# Side-chain replacements in a minibinder against a Saprospira DUF7793 protein

The target was a DUF7793 domain-containing protein from Saprospira.

Target sequence: MEKQLPWGKMYLQNGVFICDIAKGAHIDVAEMDIWADTAAEFSAGQPFTFVVNLSDMKSVSKEARRLKVYDDERLHIIAGAIQIKSVLSKMLANFFLQMNKIPSPIKIFNEREKALAWLANLEKDYKN

Starting binder sequence: MTEKEKLMKFLLKEFDDHTESVQEVDNIIEEAPDKNSPAIKAVVKLLIGRLKALQELYNEIKKL

Computed backbone of the complex, before any changes:
Amino acid sequence: MEKQLPWGKMYLQNGVFICDIAKGAHIDVAEMDIWADTAAEFSAGQPFTFVVNLSDMKSVSKEARRLKVYDDERLHIIAGAIQIKSVLSKMLANFFLQMNKIPSPIKIFNEREKALAWLANLEKDYKN
Amino acid sequence: MTEKEKLMKFLLKEFDDHTESVQEVDNIIEEAPDKNSPAIKAVVKLLIGRLKALQELYNEIKKL
């Protein structure tokens, strides 16, 4: 399962819902809505883990940063990983997550492989 | 709205504005020919310092 858009690519890899944001993309509410619709479609109502790679994006709007996808009753998120390469942006994102009470585990990573390993652990614990 | 809630709302607005500044500066740095220039180091240091100040403010407001 795969969906290609001008602002990013979404696909399943070993049961993980992955979104790779395109270089220079601007992410607003419309992009978040498409992500949520696609996550609902690809997960088929089942609990899932996700990766979103923001390393190459240009910007994310104030409203998109509110993470309203966690209010979407169609989505049953086990855990999420966010990829960010910039040290400054990683510090910013970690503080943002501290300020907001996200209802499932979410963590910032530089590298895809570490993100996938962490998600695999949490999915294993969830299913057991 | 309580004073704590008003101050937290103020902080969240300041954090959002800072986030937009960081995004803009990150894009400038991404395309810079010398990412270690004195000007870039100074801007990064300033933005880190401002972020730490916002975090300190958050920790104080949270205690109210």

All structures and binding effects described here were computed rather than measured.

## 1. Leu11Phe

Leu11, in the binder's first helix, had no stable contact with the target. In the model, Leu11Phe greatly strengthened the interface, and this mutant became the working design. The new ring packed against target Phe95 and Met99, probably reaching a hydrophobic surface that the smaller leucine could not cover.

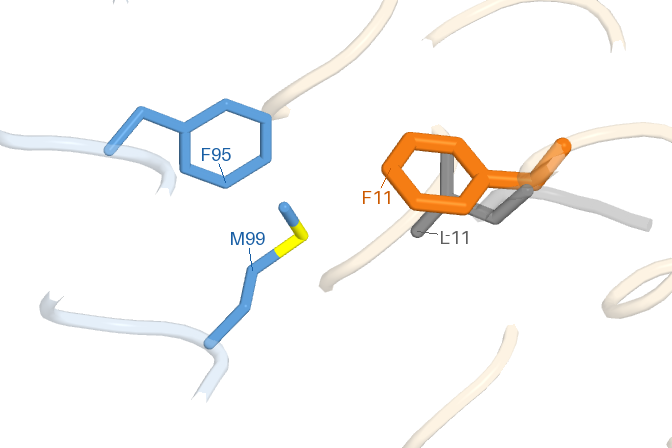
Leu11Phe with target Phe95 and Met99, showing the old side chain in gray, the new one in orange and target residues in blue. The close-ups each come from a single predicted structure, whose polar contacts are dashed; the description keeps to bonds found in a majority of the models.

## 2. Leu51Asn

Leu51, in the binder's second helix, lay against target Met91, Leu92 and Phe95. The sequence containing Leu51Asn was predicted to bind about as tightly as the working design and was not kept. Asparagine retained only Met91, but binder Leu54 now packed against target Phe95, and binder Asn59 hydrogen-bonded to target Gln98. These gains may have offset the lost nonpolar contact.

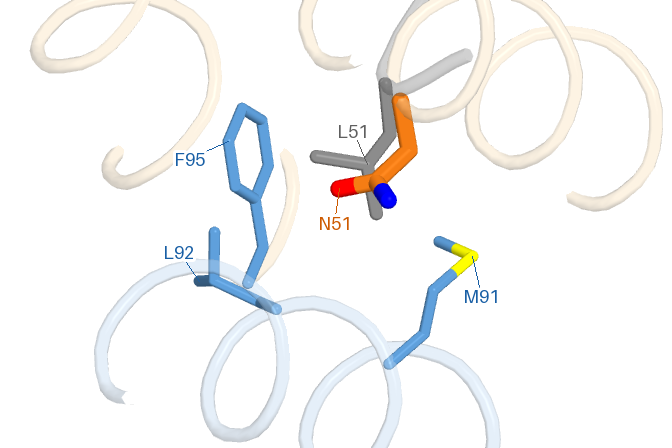
Leu51Asn with target Met91, Leu92 and Phe95.

## 3. Gln55Asp

Gln55, in the second helix, rested on target Phe95. The binder with Gln55Asp was a weaker predicted hit than the working design and was dropped. Aspartate still touched Phe95, and binder Val25 gained contact with target Leu88, so the contacts did not explain the decline. A negative charge may have been costly beside a nonpolar ring.

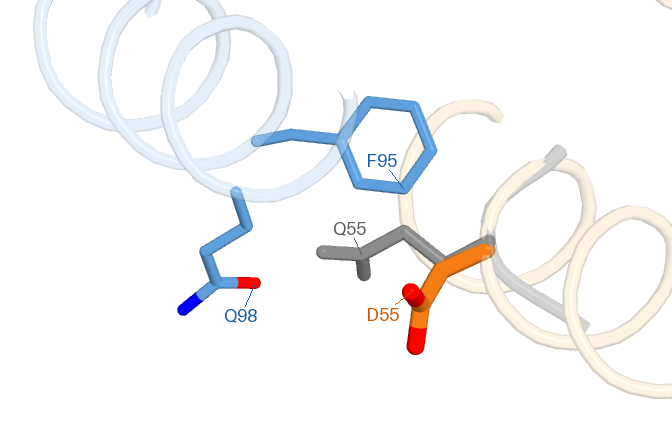
Gln55Asp with target Phe95 and Gln98.

## 4. Thr19Ala

Thr19, in the first helix, touched target Arg65 and Leu92. Predicted affinity improved after Thr19Ala, and the replacement joined Leu11Phe in the working design. Alanine kept Leu92 and gave up Arg65, while binder Val22 gained contact with target Ser89. A smaller side chain, with no hydroxyl to bury, perhaps let the helix settle more snugly.

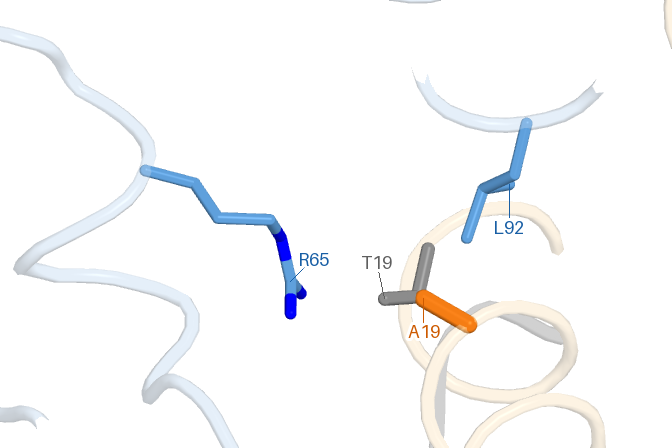
Thr19Ala with target Arg65 and Leu92.

## 5. Val22Ile

Val22, a turn further along the first helix, sat against target Leu88, Ser89 and Leu92. The model indicated a much weaker interface with Val22Ile, so valine stayed. Isoleucine kept the leucines but lost Ser89, and binder Lys52 met target Met91. The extra carbon may have crowded a close-fitting site and shifted the binder.

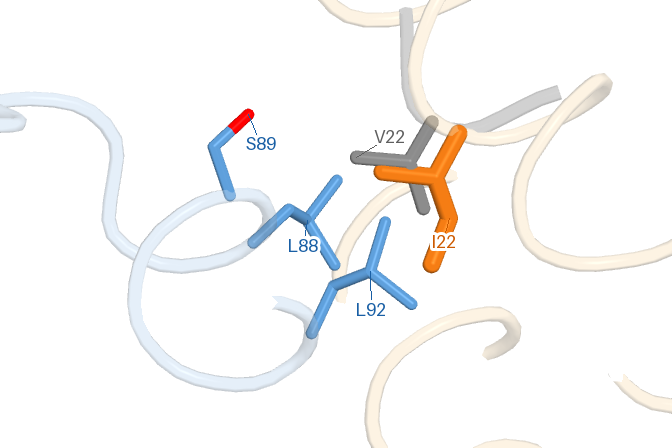
Val22Ile with target Leu88, Ser89 and Leu92.

## 6. Asn27Gln

Asn27, in the first helix, only grazed target Met57 and Lys58 in the working design. The sequence containing Asn27Gln bound with about the same computed tightness and was set aside. Glutamine made no lasting contact, which suggested that the light touch of asparagine had contributed little.

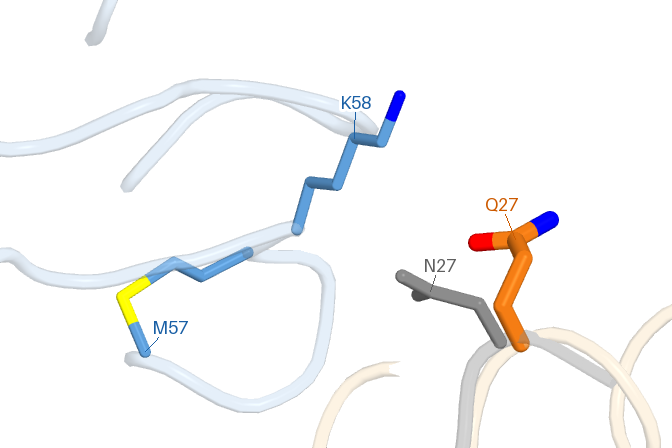
Asn27Gln with target Met57 and Lys58.

## 7. Tyr58Phe

Tyr58, in the second helix, packed against target Phe95 and Met99. The Tyr58Phe binder was a comparable hit in the prediction, and the working design kept tyrosine. Phenylalanine touched the same residues, so the hydroxyl appeared dispensable for packing on this nonpolar surface.

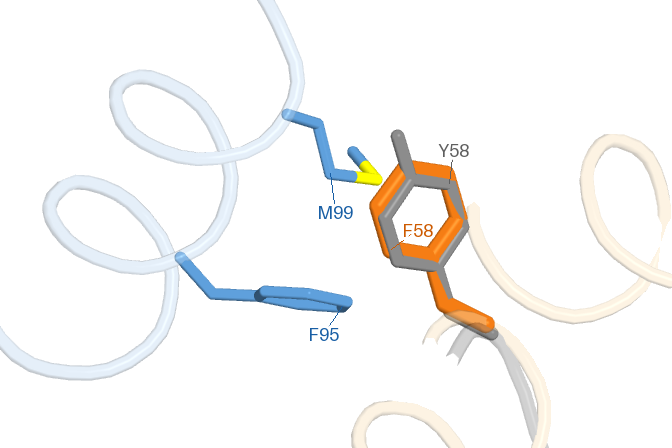
Tyr58Phe with target Phe95 and Met99.

## 8. Leu54Thr

Leu54, in the second helix, made only glancing contact with target Phe95. Expected affinity fell sharply after Leu54Thr, and the mutant was discarded. Threonine packed against Phe95, binder Leu12 and Asp16 picked up target Arg66, and binder Ala19 reached target Arg65. However, binder Phe11 lost target Phe95 and Met99. Leucine may have braced the helices and positioned Phe11, a task less suited to a short, polar, β-branched residue.

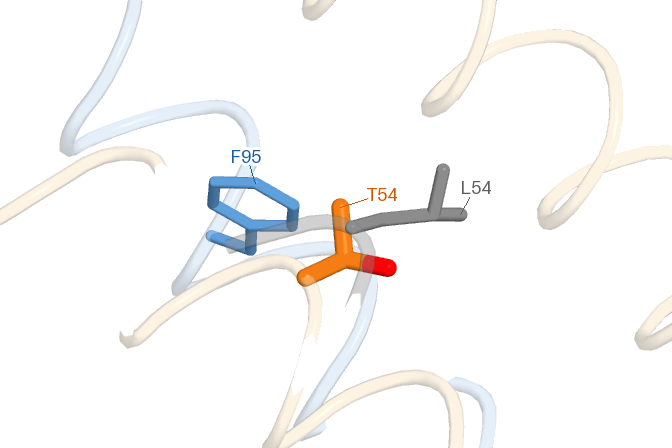
Leu54Thr with target Phe95.

## 9. Gly49Asn

Gly49, in the second helix, had no regular partner on the target. Gly49Asn left the modelled interface about as strong as before and was not carried forward. Asparagine found no partner either, consistent with a position outside the binding face.

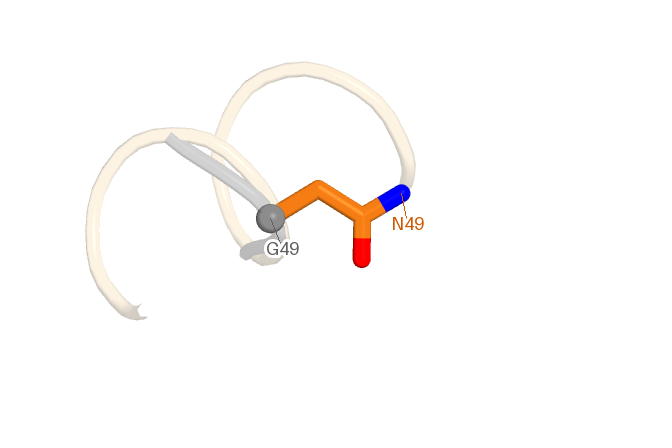
Gly49Asn, with no target residue near enough to be drawn.

## 10. Glu30Asp

Glu30, late in the first helix, formed a salt bridge with target Lys85. The sequence containing Glu30Asp was predicted to bind with similar tightness, and glutamate stayed. The shorter aspartate kept the charge but lost the bridge. That pairing was probably worth little, as is common for salt bridges exposed to water.

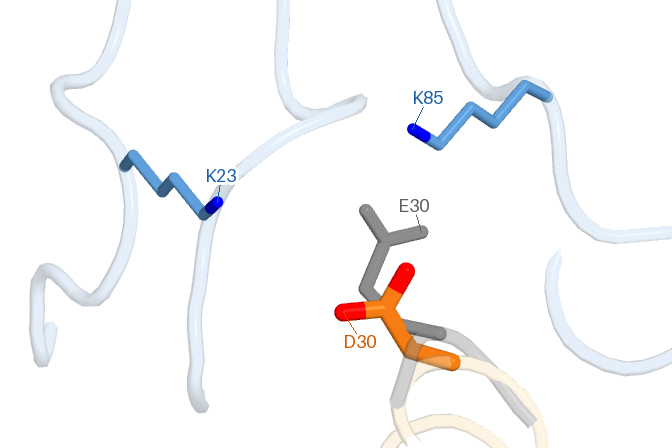
Glu30Asp with target Lys23 and Lys85.

## 11. Tyr58Trp

The ring of binder Tyr58 lay on target Phe95 and Met99. With Tyr58Trp, the binder was a computed match for the working design and did not replace it. Tryptophan had the same partners despite its greater size. Together with Tyr58Phe, this suggested a site that accepted different aromatic rings without rewarding extra bulk.

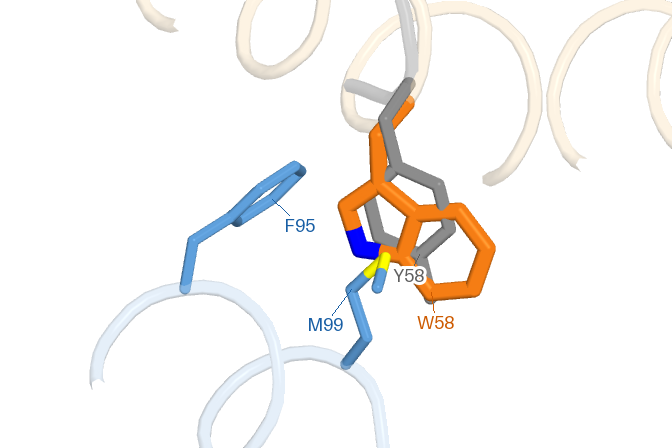
Tyr58Trp with target Phe95 and Met99.

## 12. Asp26Ser

Asp26, in the first helix, hydrogen-bonded to target Ser86 and Ser89, where a loop led into a helix. Predicted affinity was greatly reduced after Asp26Ser, so aspartate was retained. The new serine merely brushed Ser89, while binder Val22 lost target Ser89 and binder Val44 lost target Leu88. Serine was probably too short to supply the hydrogen bonds that held this region in place.

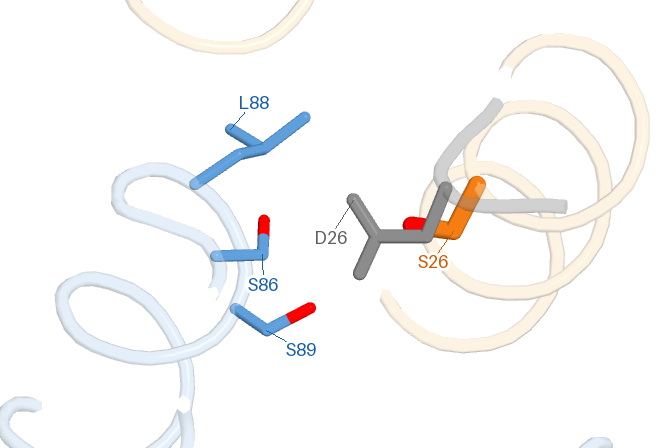
Asp26Ser with target Ser86, Leu88 and Ser89.

## 13. Leu54Arg

Binder Leu54 lay just within reach of target Phe95. According to the model, Leu54Arg weakened the interface severely, and it was rejected. Arginine also only skimmed Phe95. Binder Lys52 gained target Met91 and binder Gln55 hydrogen-bonded to target Gln98, but binder Val22 lost target Ser89. As with threonine, the cost may have come from disturbing the binder's own hydrophobic packing.

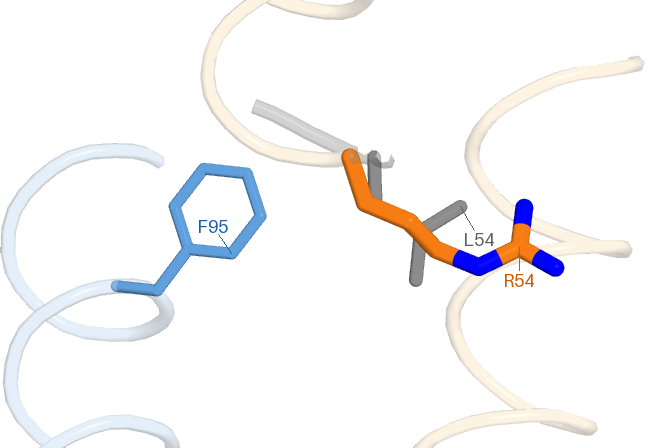
Leu54Arg with target Phe95.

## 14. Phe11Leu

Binder Phe11 covered target Phe95 and Met99, and Phe11Leu restored the starting residue with Ala19 still present. This sequence was predicted to bind far more loosely and was dropped. Leucine again lacked a stable contact, binder Phe15 lost target Leu92, and binder Leu51 lost target Phe95. New contacts from binder Asp16 to target Arg66 and binder Ala19 to target Phe96 apparently could not make up for the ring.

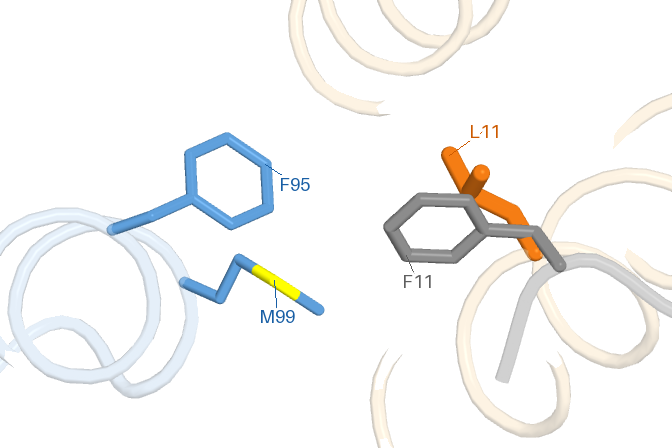
Phe11Leu with target Phe95 and Met99.

## 15. Asp26Gln

The carboxylate of binder Asp26 linked target Ser86 and Ser89. The binder with Asp26Gln was a weaker modelled hit and was not adopted. Glutamine hydrogen-bonded only to Ser86, and binder Val22 lost target Ser89. Preserving part of the polar anchor may explain why glutamine cost less than serine had.

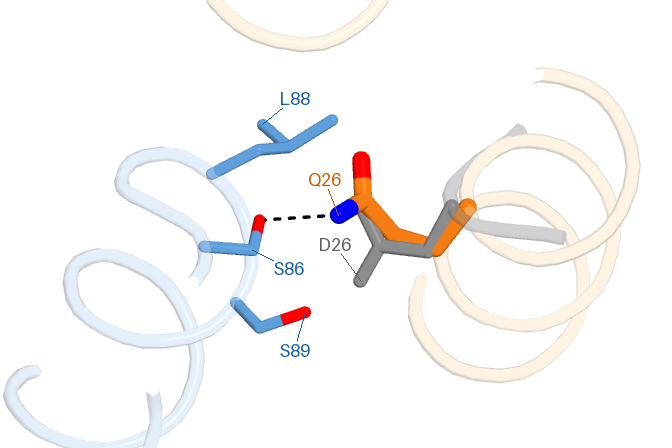
Asp26Gln with target Ser86, Leu88 and Ser89.

## 16. Phe11Thr

Phe11Thr exchanged the first-helix ring that touched target Phe95 and Met99 for a small polar side chain. Computed affinity dropped steeply, and phenylalanine stayed. Threonine made no persistent contact, binder Val44 lost target Leu88, and binder Leu51 lost target Phe95. Binder Leu12 reached target Met99, while binder Asp16 and Glu20 formed salt bridges with target Arg66 and Arg65, respectively. Added charge pairs seemed a poor substitute for aromatic packing.

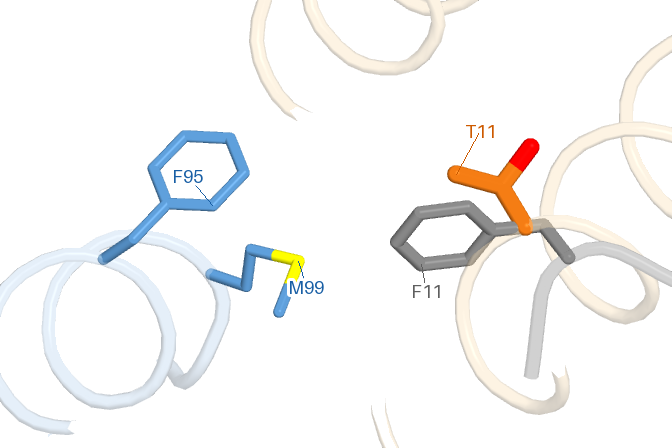
Phe11Thr with target Phe95 and Met99.

## 17. Phe15Arg

Phe15, in the first helix, nestled among target Leu92, Phe95, Phe96 and Met99. The model showed a weaker interface with Phe15Arg, which was not kept. Arginine held all of these except Leu92, and binder Ala19 gained target Phe96. Binder Asp16 lost its salt bridge to target Arg65, and binder Val22 lost target Ser89. Arginine's aliphatic stem probably replaced some of the ring's packing, while its charge suited the patch poorly.

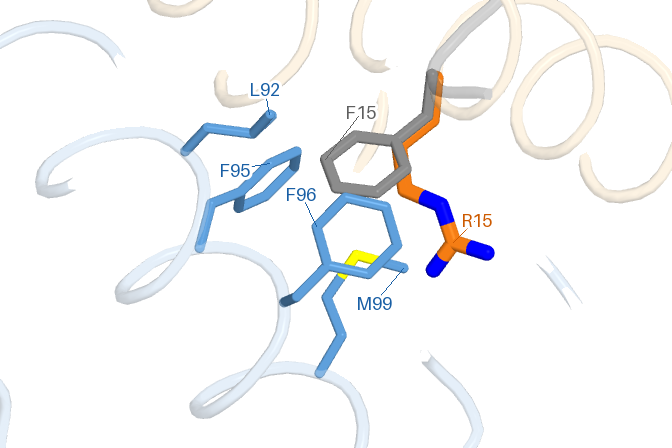
Phe15Arg with target Leu92, Phe95, Phe96 and Met99.

## 18. Phe11Asn

Phe11Asn placed an amide where binder Phe11 had met target Phe95 and Met99. The resulting sequence was predicted to bind much more loosely and was discarded. Its placement on the target was too uncertain for contacts to be assigned. Loss of the ring was a plausible cause, in line with leucine and threonine at this position.

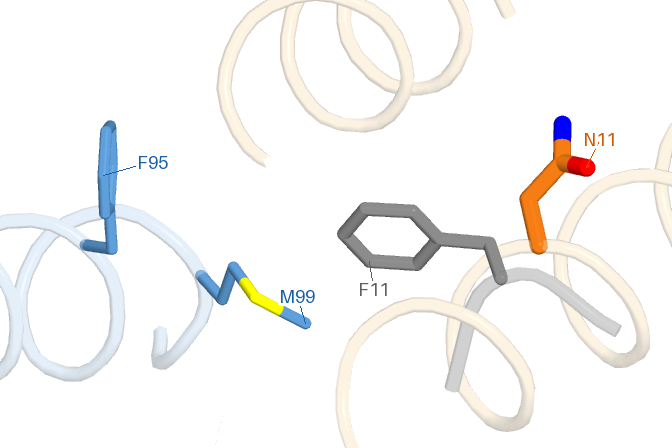
Phe11Asn with target Phe95 and Met99.

## 19. Glu30Asn

Binder Glu30 paired with the positive charge of target Lys85. The binder with Glu30Asn was a comparable predicted hit, and the working design stood. Neutral asparagine had no sustained contact with the target. Alongside Glu30Asp, this implied that neither the bridge nor the charge mattered much here.

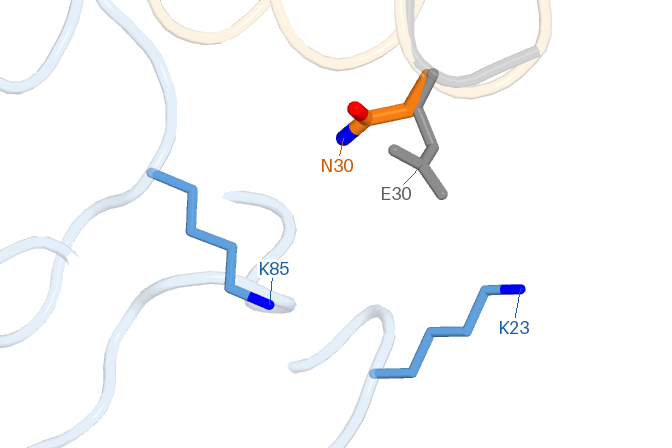
Glu30Asn with target Lys23 and Lys85.

## The final design and what the target wanted

The best design was Leu11Phe+Thr19Ala. It was predicted to bind far better than the starting sequence, and its interface was modelled with confidence.

Final binder sequence: MTEKEKLMKFFLKEFDDHAESVQEVDNIIEEAPDKNSPAIKAVVKLLIGRLKALQELYNEIKKL

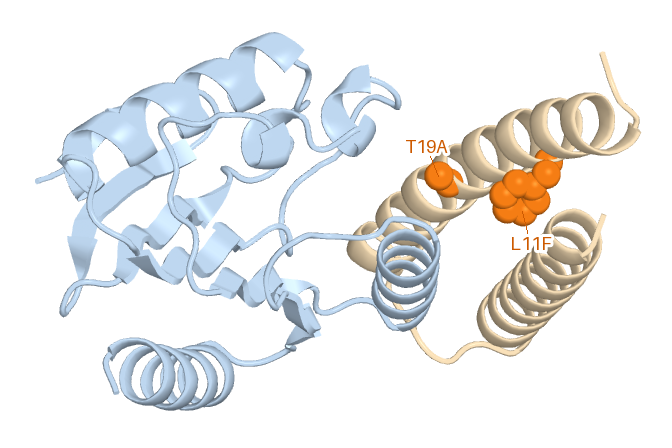
The whole final complex, with the target in pale blue, the binder in pale orange and the side chains of Leu11Phe+Thr19Ala as orange spheres.

The predictions favored a binder that covered the target's hydrophobic helix from Leu88 to Met99. Phenylalanine was preferred at binder positions 11 and 15, against target Phe95 and Met99. Compact nonpolar residues, Ala19 and Val22, suited the binder's approach to target Leu92. Binder Asp26 supplied the polar anchor to target Ser86 and Ser89. On the second helix, Leu54 mattered despite little direct contact, probably as internal support.

The predictions were tolerant of other aromatic rings at binder position 58 and of the replacements tried at 27, 30, 49 and 51. They argued against smaller or polar residues at 11, arginine at 15, added bulk at 19 or 22, serine or glutamine at 26, polar or charged residues at 54, and aspartate at 55.